# Minibinder substitutions at the interface with a Rieske protein

The target is a Rieske (2Fe-2S) protein from Gemmatimonadaceae.

Target sequence: MHRATRRADGTAKYPIPAVDGATIDADNEVILVRTGGKVMAFALSCPHQRAMLKIKGGDTAFLCPKHKSEYRIDGEYIRGRATRSMDRRAITKDGRELVVDVDSVIQSDEDAAGWAAASVSV

Starting binder: MIIQIPFAGPRPYIVTIYDGDDVLHLSAYINENDELIVTVLPESQDYYNKNKDLAEKQIEALRDYLGRR

In silico complex, binder last:
């Protein structure tokens, strides 16, 4: 099933993506990224002004259209007006599913270690 | 609505939209004028032909997430 299940505890479950790429869940404001044998989850909005991020592909994976902030596929800031990397969401693996915190984010400038650790191997 | 966009390979992208029980398979790329060009793939042509208005809304939502701008 290719749909997120929102839970009462502020989490959503997703199937593990079968291929590298991005999965956007607009309803829960999640970008789920599989790359390099890992999955990470991000807020859909840019940290600067909360504009919706666009997916570009290539070396610059994400773009804020409002202020042209650019981010790598792992969410790391490249350039632009943003003051931090993309916000990550806490993610764990539960059997064959991923569990993502959809009520809060981890900010790279407030919790760099937590931000770096917010991924799962797949 | 779930949108899946693979990162692999050159253009065009093979994009999948899941919207409830609907599945829409698309080819997408950004042309030289920074426009997102979307083509319905053969496996979704019957769905598109029978549900044109809904499918166009689903494709339009994709434009919010893909592009250079």
């Amino acid at each position: 099933m290719h749909r997120a299940t929102r839970r009462a505890d502020g989490t959503a479950k997703y199937p593990i993506p079968a291929v590298d790429g991005a999965t956007i869940d607009a309803d829960n404001e999640v970008i789920l990224v599989r790359t390099g044998g890992k999955v990470m989850a991000f807020a859909l909005s840019c940290p600067h002004q909360r504009a919706m991020l666009k997916i570009k592909g290539g070396d610059t994976a994400f773009l804020c259209p409002k202020h042209k902030s650019e981010y790598r596929i792992d969410g790391e800031y490249i350039r632009g007006r943003a003051t931090r990397s993309m916000d990550r969401r806490a993610i764990t693996k539960d059997g064959r599913e991923l569990v993502v915190d959809v009520d809060s984010v981890i900010q790279s400038d407030e919790d760099a270690a937590g931000w770096a650790a917010a991924s799962v191997s797949v | 609505m779930i949108i899946q966009i693979p990162f692999a390979g050159p253009r065009p992208y093979i994009v999948t939209i899941y919207d409830g029980d609907d599945v829409l398979h698309l080819s997408a790329y950004i042309n030289e004028n920074d426009e997102l060009i979307v083509t319905v793939l053969p496996e979704s042509q019957d769905y598109y032909n029978k549900n044109k208005d809904l499918a166009e809304k689903q494709i339009e939502a994709l434009r919010d997430y893909l592009g250079r701008r």

All structures and effects are computed rather than measured, and each outcome comes from comparing predicted interfaces.

## The second helix and a nearby loop

Provided Y65K is present, the binder's hold on the target is predicted to loosen. Tyr65, in the binder's second helix, rests against target Ile24, Leu44 and Met52 and shares a backbone hydrogen bond with Ile55. Lysine only grazes this hydrophobic patch and loses the bond, which may explain the decline. The starting design remains the baseline.

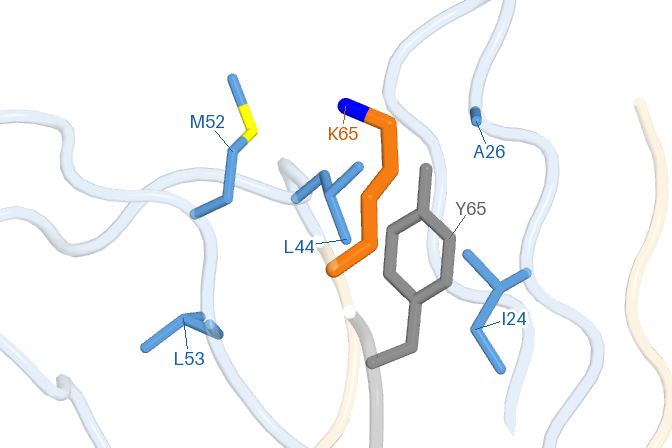
Y65K beside target Ile24, Leu44 and Met52, with the old side chain gray, the new one orange and target residues blue. Throughout, dashed lines are the polar contacts of just the one model drawn; the text goes by what most predictions agree on, which may be fewer bonds.

The R11L candidate's predicted binding parallels the baseline. Binder Arg11, in a loop, only brushes target Lys56, and leucine finds no lasting partner, so the charge appears dispensable. Like every neutral substitution, it is not carried forward.

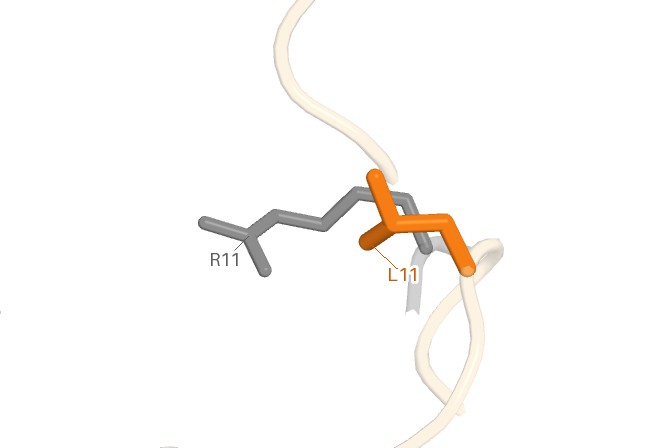
R11L, with the old binder superimposed on the new pose and no target residue near enough to show.

There is reason to expect that Y65W makes binding weaker, and it is dropped. Tryptophan keeps the tyrosine's contacts and adds target Leu53, but binder Arg63 loses its backbone hydrogen bond to target Lys54. Extra hydrophobic surface does not seem sufficient here.

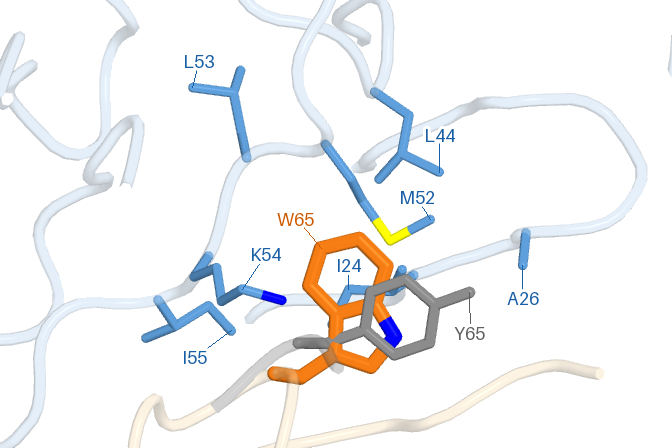
Y65W among target Ile24, Leu44, Met52, Leu53 and Ile55.

With D64S, the modelled hold stays about the same. Binder Asp64, in the same helix, lightly touches target Met52, Leu53 and Lys54, while serine skims only Lys54. The acid seems to contribute little.

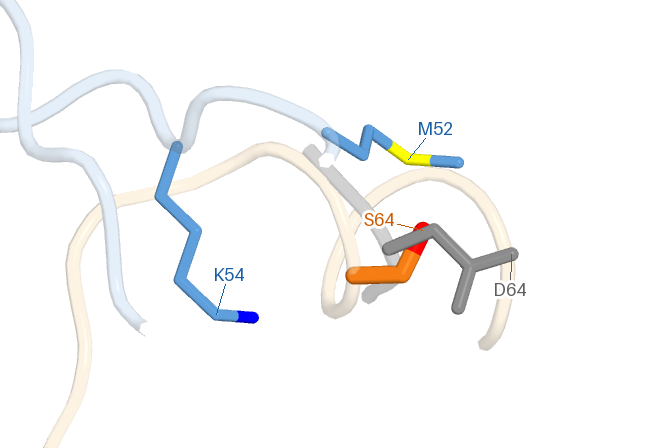
D64S near target Met52 and Lys54.

## The first strand

The I2H candidate falls far short of the baseline in predicted binding and is discarded. Binder Ile2 lies against target Asp25, whereas histidine only grazes Thr23. Binder Gln4, Tyr18 and Leu66 also lose their contacts with target Thr23, His2 and Ile55, respectively, suggesting a disturbance well beyond the substituted site.

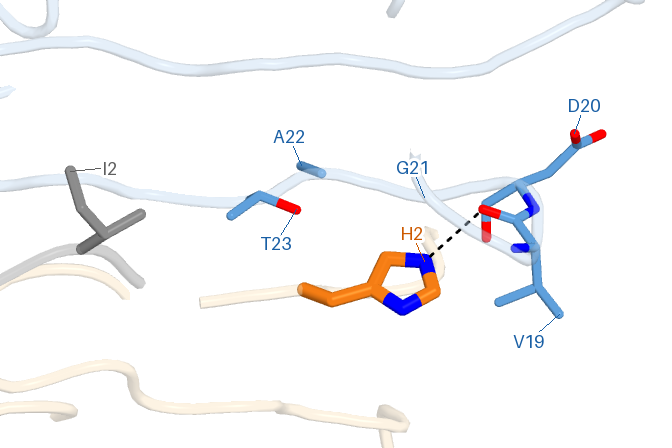
I2H near target Gly21, Ala22 and Thr23, with the old binder superimposed on the new pose.

I2Q is expected to make binding weaker and is also set aside. Glutamine retains target Asp25 and reaches Thr23, but binder Gln4 and Leu66 again lose their contacts. Both polar replacements suggest that isoleucine, being branched and well suited to strands, helps seat this end of the binder.

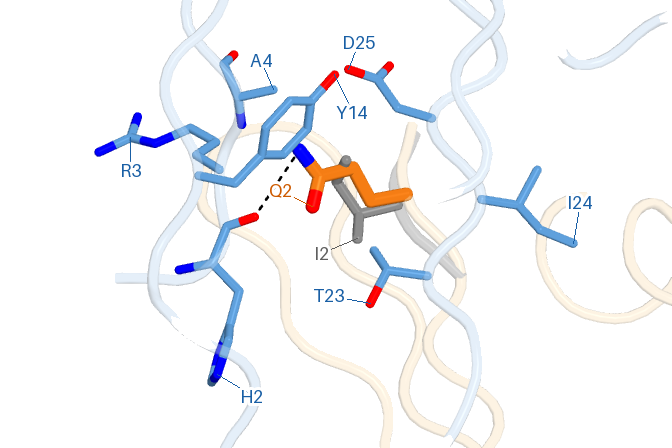
I2Q alongside target Thr23, Ile24 and Asp25.

With P6N in place, the predicted hold tightens. Binder Pro6 makes only glancing contact with target Asp20 and Gly21, while asparagine settles against Val19, although binder Gln4 loses target Thr23. Replacing proline also frees the backbone, which may suit a strand that pairs with the target. P6N enters the baseline.

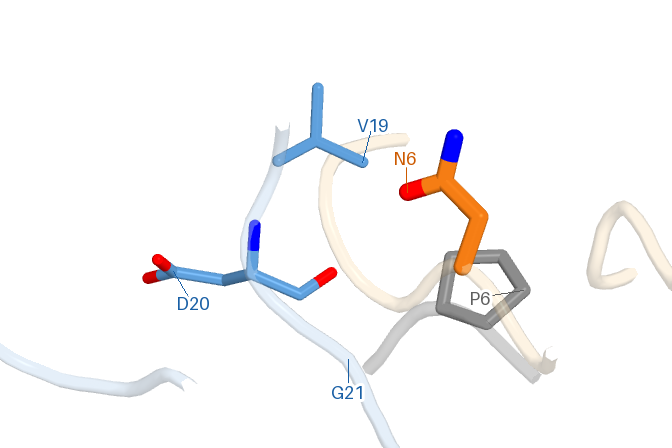
P6N beside target Val19, Asp20 and Gly21.

## The second helix and an outlying loop

Y65K, now combined with P6N, underperforms the baseline in predicted binding. The lysine keeps target Ile24 and the backbone bond with Ile55 but gives up Leu44 and Met52. Binder Gly20 gains a backbone hydrogen bond to target Arg3, apparently too little to compensate. Tyr65 stays.

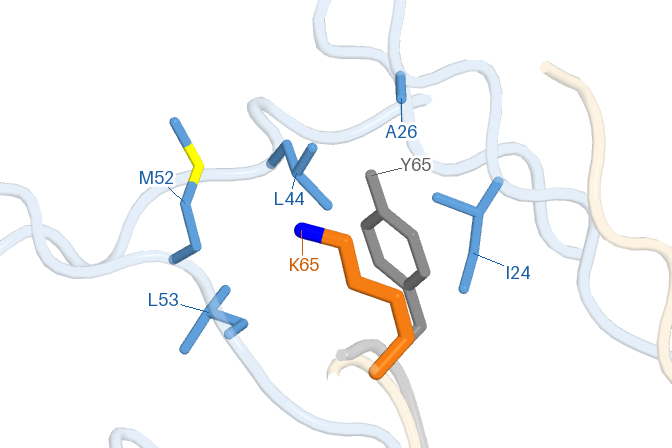
Y65K on the P6N background, near target Ile24, Leu44 and Met52.

There is reason to expect that N33D makes binding neither stronger nor weaker. Neither residue engages the target from this binder loop. Elsewhere, binder Tyr13 bonds to the backbone of target Gly57 and binder Asp64 meets target Met52, without evident benefit.

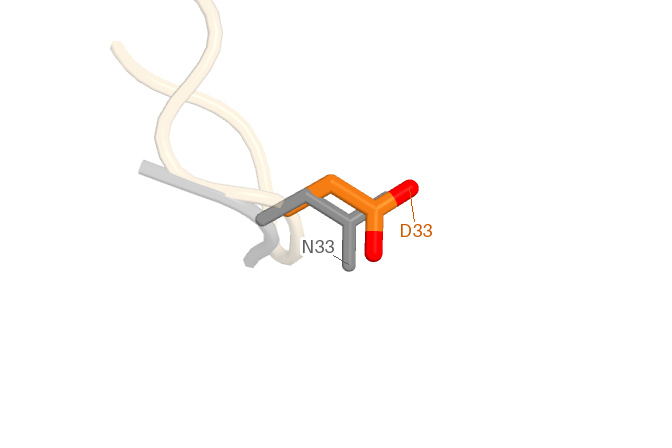
N33D, with no target residue close enough to draw.

## The first strand and the loop that follows

Provided I5F is present, the hold is predicted to stay level. Phenylalanine preserves the backbone hydrogen bond between binder position 5 and target Ala22, and its ring reaches Ile24 and Ile55. Binder Arg69 loses a backbone bond to target Lys54, possibly offsetting the added packing.

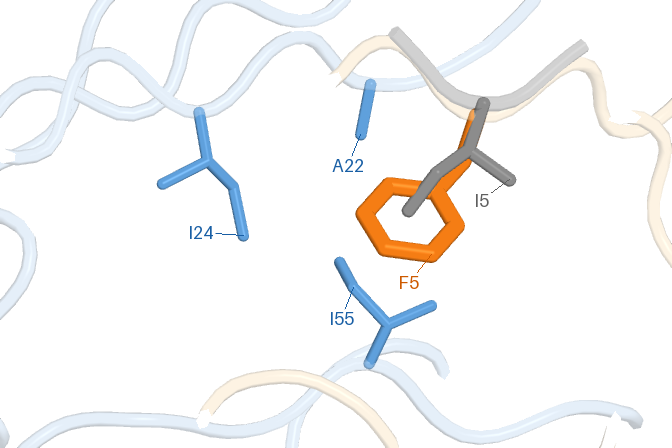
I5F among target Ala22, Ile24 and Ile55.

The N6H candidate matches the baseline in modelled binding. Histidine rests against target Val19 as binder Asn6 does. This fits the idea that the advantage over proline comes from that contact or a freer backbone, rather than from asparagine specifically.

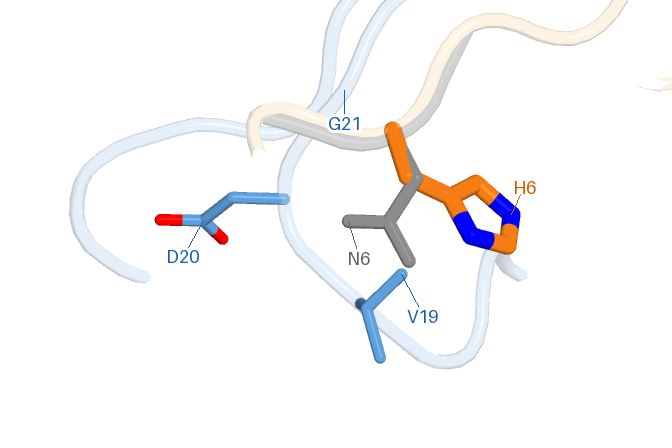
N6H beside target Val19, Asp20 and Gly21.

R11K is expected to leave binding essentially unchanged. Neither basic side chain keeps hold of the target. Together with R11L, this suggests that binder position 11 is tolerant.

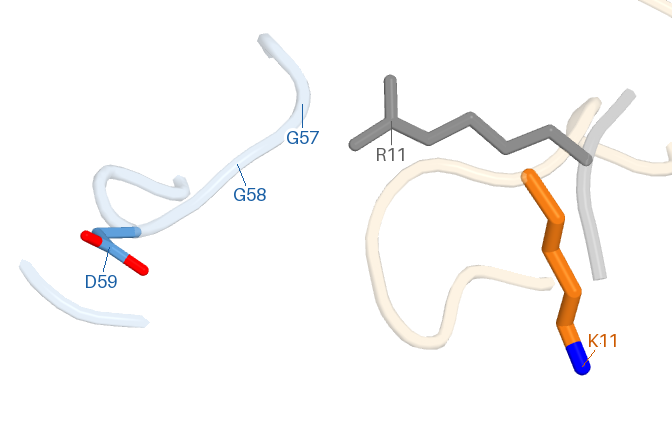
R11K near target Gly57, Gly58 and Asp59.

With F7V, the predicted hold loosens, so Phe7 is retained. This binder residue shares a backbone hydrogen bond with target Asp20 and covers Gly21, Ala22 and Thr60. Valine meets only Gly21 and Ile73, and backbone bonding with Asp20 and Ala26 disappears, as does binder Asn6's contact with target Val19. Despite gains around target Ile55 to Gly57, the smaller side chain seems to anchor the strand less well.

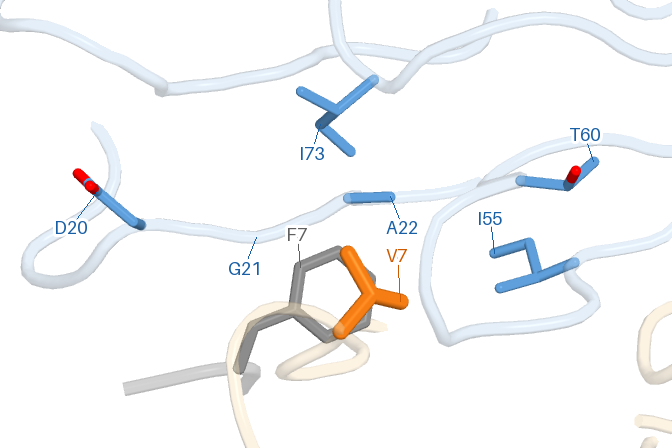
F7V among target Asp20, Gly21, Ala22, Thr60 and Ile73.

## The second strand and the tail

The P12K candidate far outperforms the baseline in predicted binding. Neither proline nor lysine makes sustained target contact from the binder's second strand, and the only gain is a backbone hydrogen bond from binder Asp64 to target Lys54. The contacts do not explain so large an effect, though removing proline may help the strand fold. P12K joins P6N in the baseline.

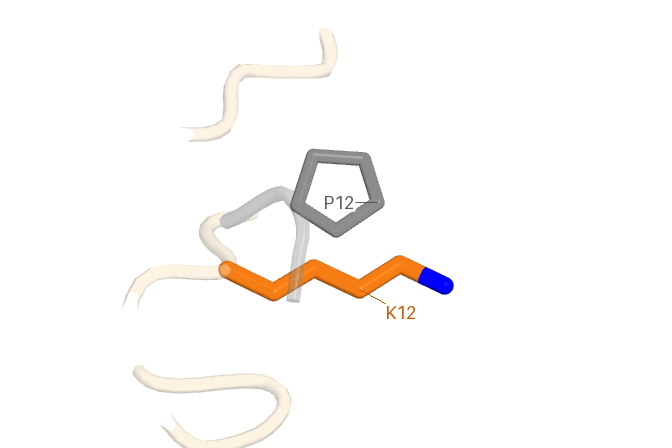
P12K, with no target residue within drawing range.

There is reason to expect that G67D leaves binding about where it is. Gly67, in the binder's tail, skims target Lys54 and Ile55, while aspartate only brushes Lys54 and forms no salt bridge. Binder Arg63 loses its bond to target Lys54 and binder Tyr65 loses target Leu44, at no evident cost.

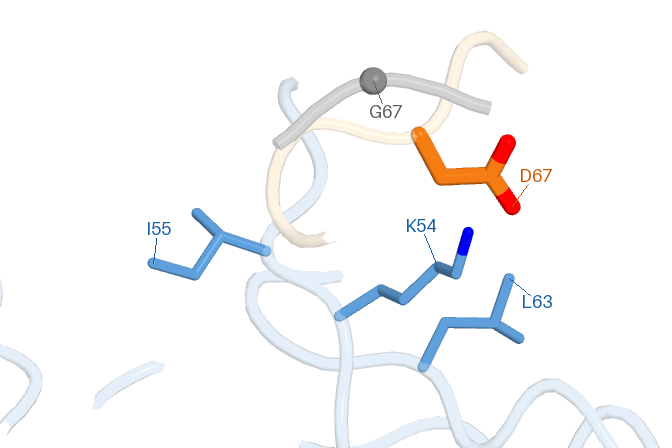
G67D near target Lys54, Ile55 and Leu63.

With Y18R, the computed hold remains much the same. Binder Tyr18, in the second strand, lies against target His2, whereas arginine just grazes Arg3. Binder Met1 also loses its backbone bond with target Ala26, so both contacts appear expendable here.

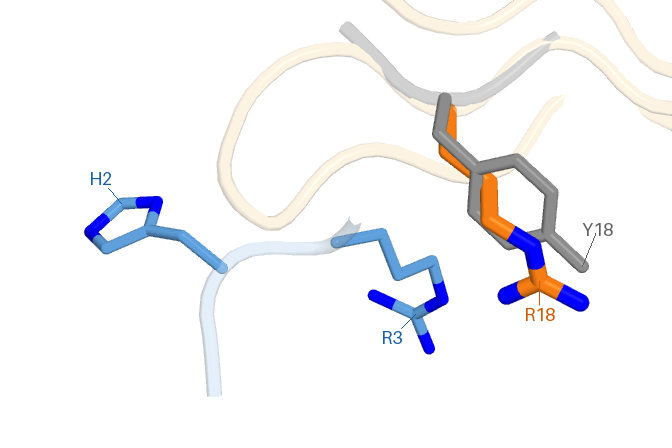
Y18R beside target His2 and Arg3.

## The second helix and the chain ends

Y65K, added to P6N and P12K, outperforms the baseline in predicted binding and is adopted. Lysine again keeps target Ile24 and the Ile55 backbone bond while releasing Leu44 and Met52. This time binder Phe7 gains target Thr60, binder Tyr13 bonds to the backbone of target Gly58, and binder Ile30 meets target Gly57, although binder Asp64 loses its bond to Lys54. Only P12K separates this candidate from the previous Y65K attempt, suggesting that it allows a fit in which lysine is favorable.

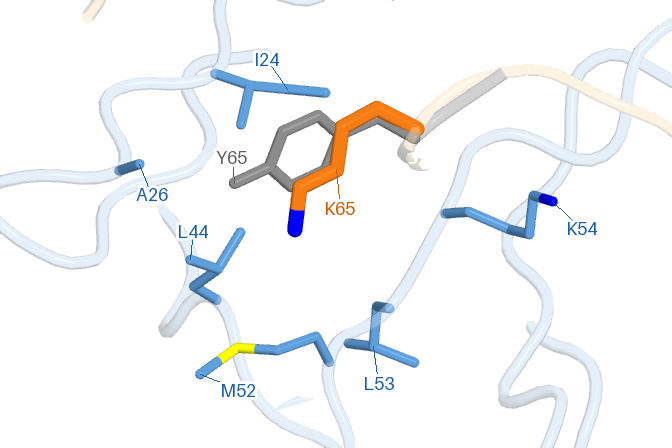
Y65K on the P6N and P12K background, near target Ile24, Leu44 and Met52.

R69W is expected to make binding neither stronger nor weaker. The binder's terminal arginine makes a backbone hydrogen bond to target Lys54, whereas tryptophan leans against Lys54 and Leu63. Binder Asp64 gains a backbone bond and a salt bridge with that lysine, so the exchange may simply balance out.

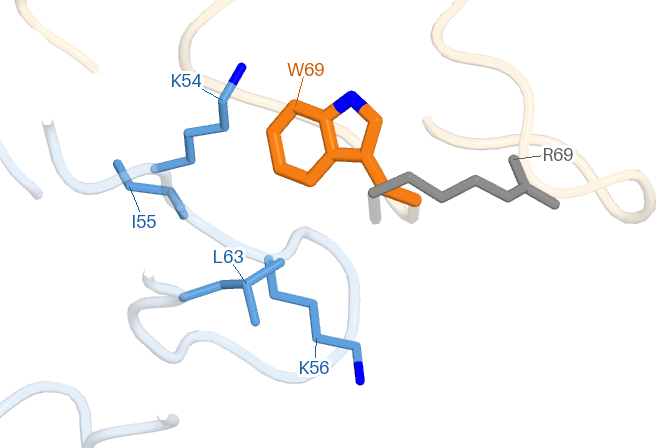
R69W beside target Lys54, Ile55, Lys56 and Leu63.

Provided I3K is present, the hold is predicted to loosen sharply, and the substitution is rejected. Ile3, in the binder's first strand, shares a backbone hydrogen bond with target Ile24. With lysine the binder cannot be placed reliably, so no new contacts can be assigned. A charge here may disrupt the strand pairing or the binder's own fold.

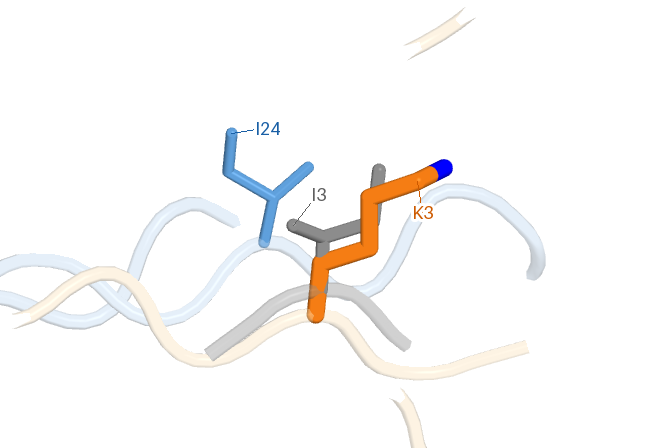
I3K near target Ile24.

## The resulting complex

The best design carries P6N, P12K and Y65K. It is predicted to bind far better than the start, with a confidently modelled interface.

Final binder: MIIQINFAGPRKYIVTIYDGDDVLHLSAYINENDELIVTVLPESQDYYNKNKDLAEKQIEALRDKLGRR

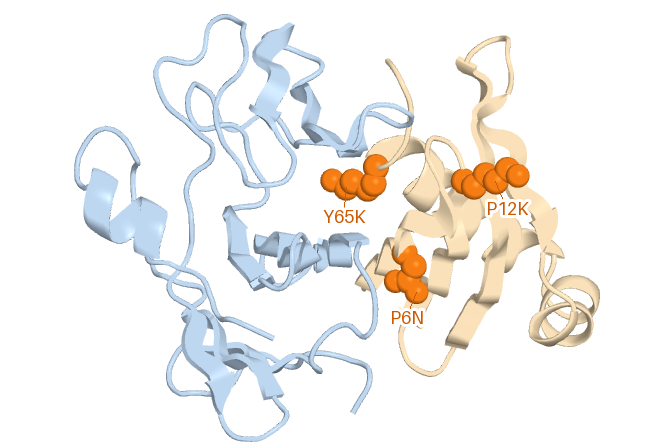
The whole final complex, with the target pale blue, the binder pale orange and side chains that differ from the start as orange spheres.

## What the target favors

The predictions favor a binder strand that pairs with the target's backbone, with binder positions 1, 3, 5 and 7 bonding to target Ala26, Ile24, Ala22 and Asp20. They prefer isoleucine to the polar or charged alternatives tried at positions 2 and 3, and phenylalanine to valine at position 7, over target Gly21, Thr60 and Ile73. Position 5 accepts isoleucine or phenylalanine, and position 6 accepts asparagine or histidine against target Val19. Proline is best avoided at position 6 and especially at position 12, where lysine is favored despite lying away from the target.

A second anchor involves target Lys54 to Asp59. Binder positions 65 and 67 make backbone bonds with target Ile55, binder Leu66 supplies hydrophobic contact there, and binder Arg68 forms a salt bridge with target Asp59. At position 65, tyrosine is preferred to tryptophan, and lysine is favored only in the design that already carries P12K. The substitutions tried at binder positions 11, 18, 33, 64, 67 and 69 make little predicted difference. Overall, the predictions favor preserving both backbone anchors and judging each side chain in the context of the rest of the binder.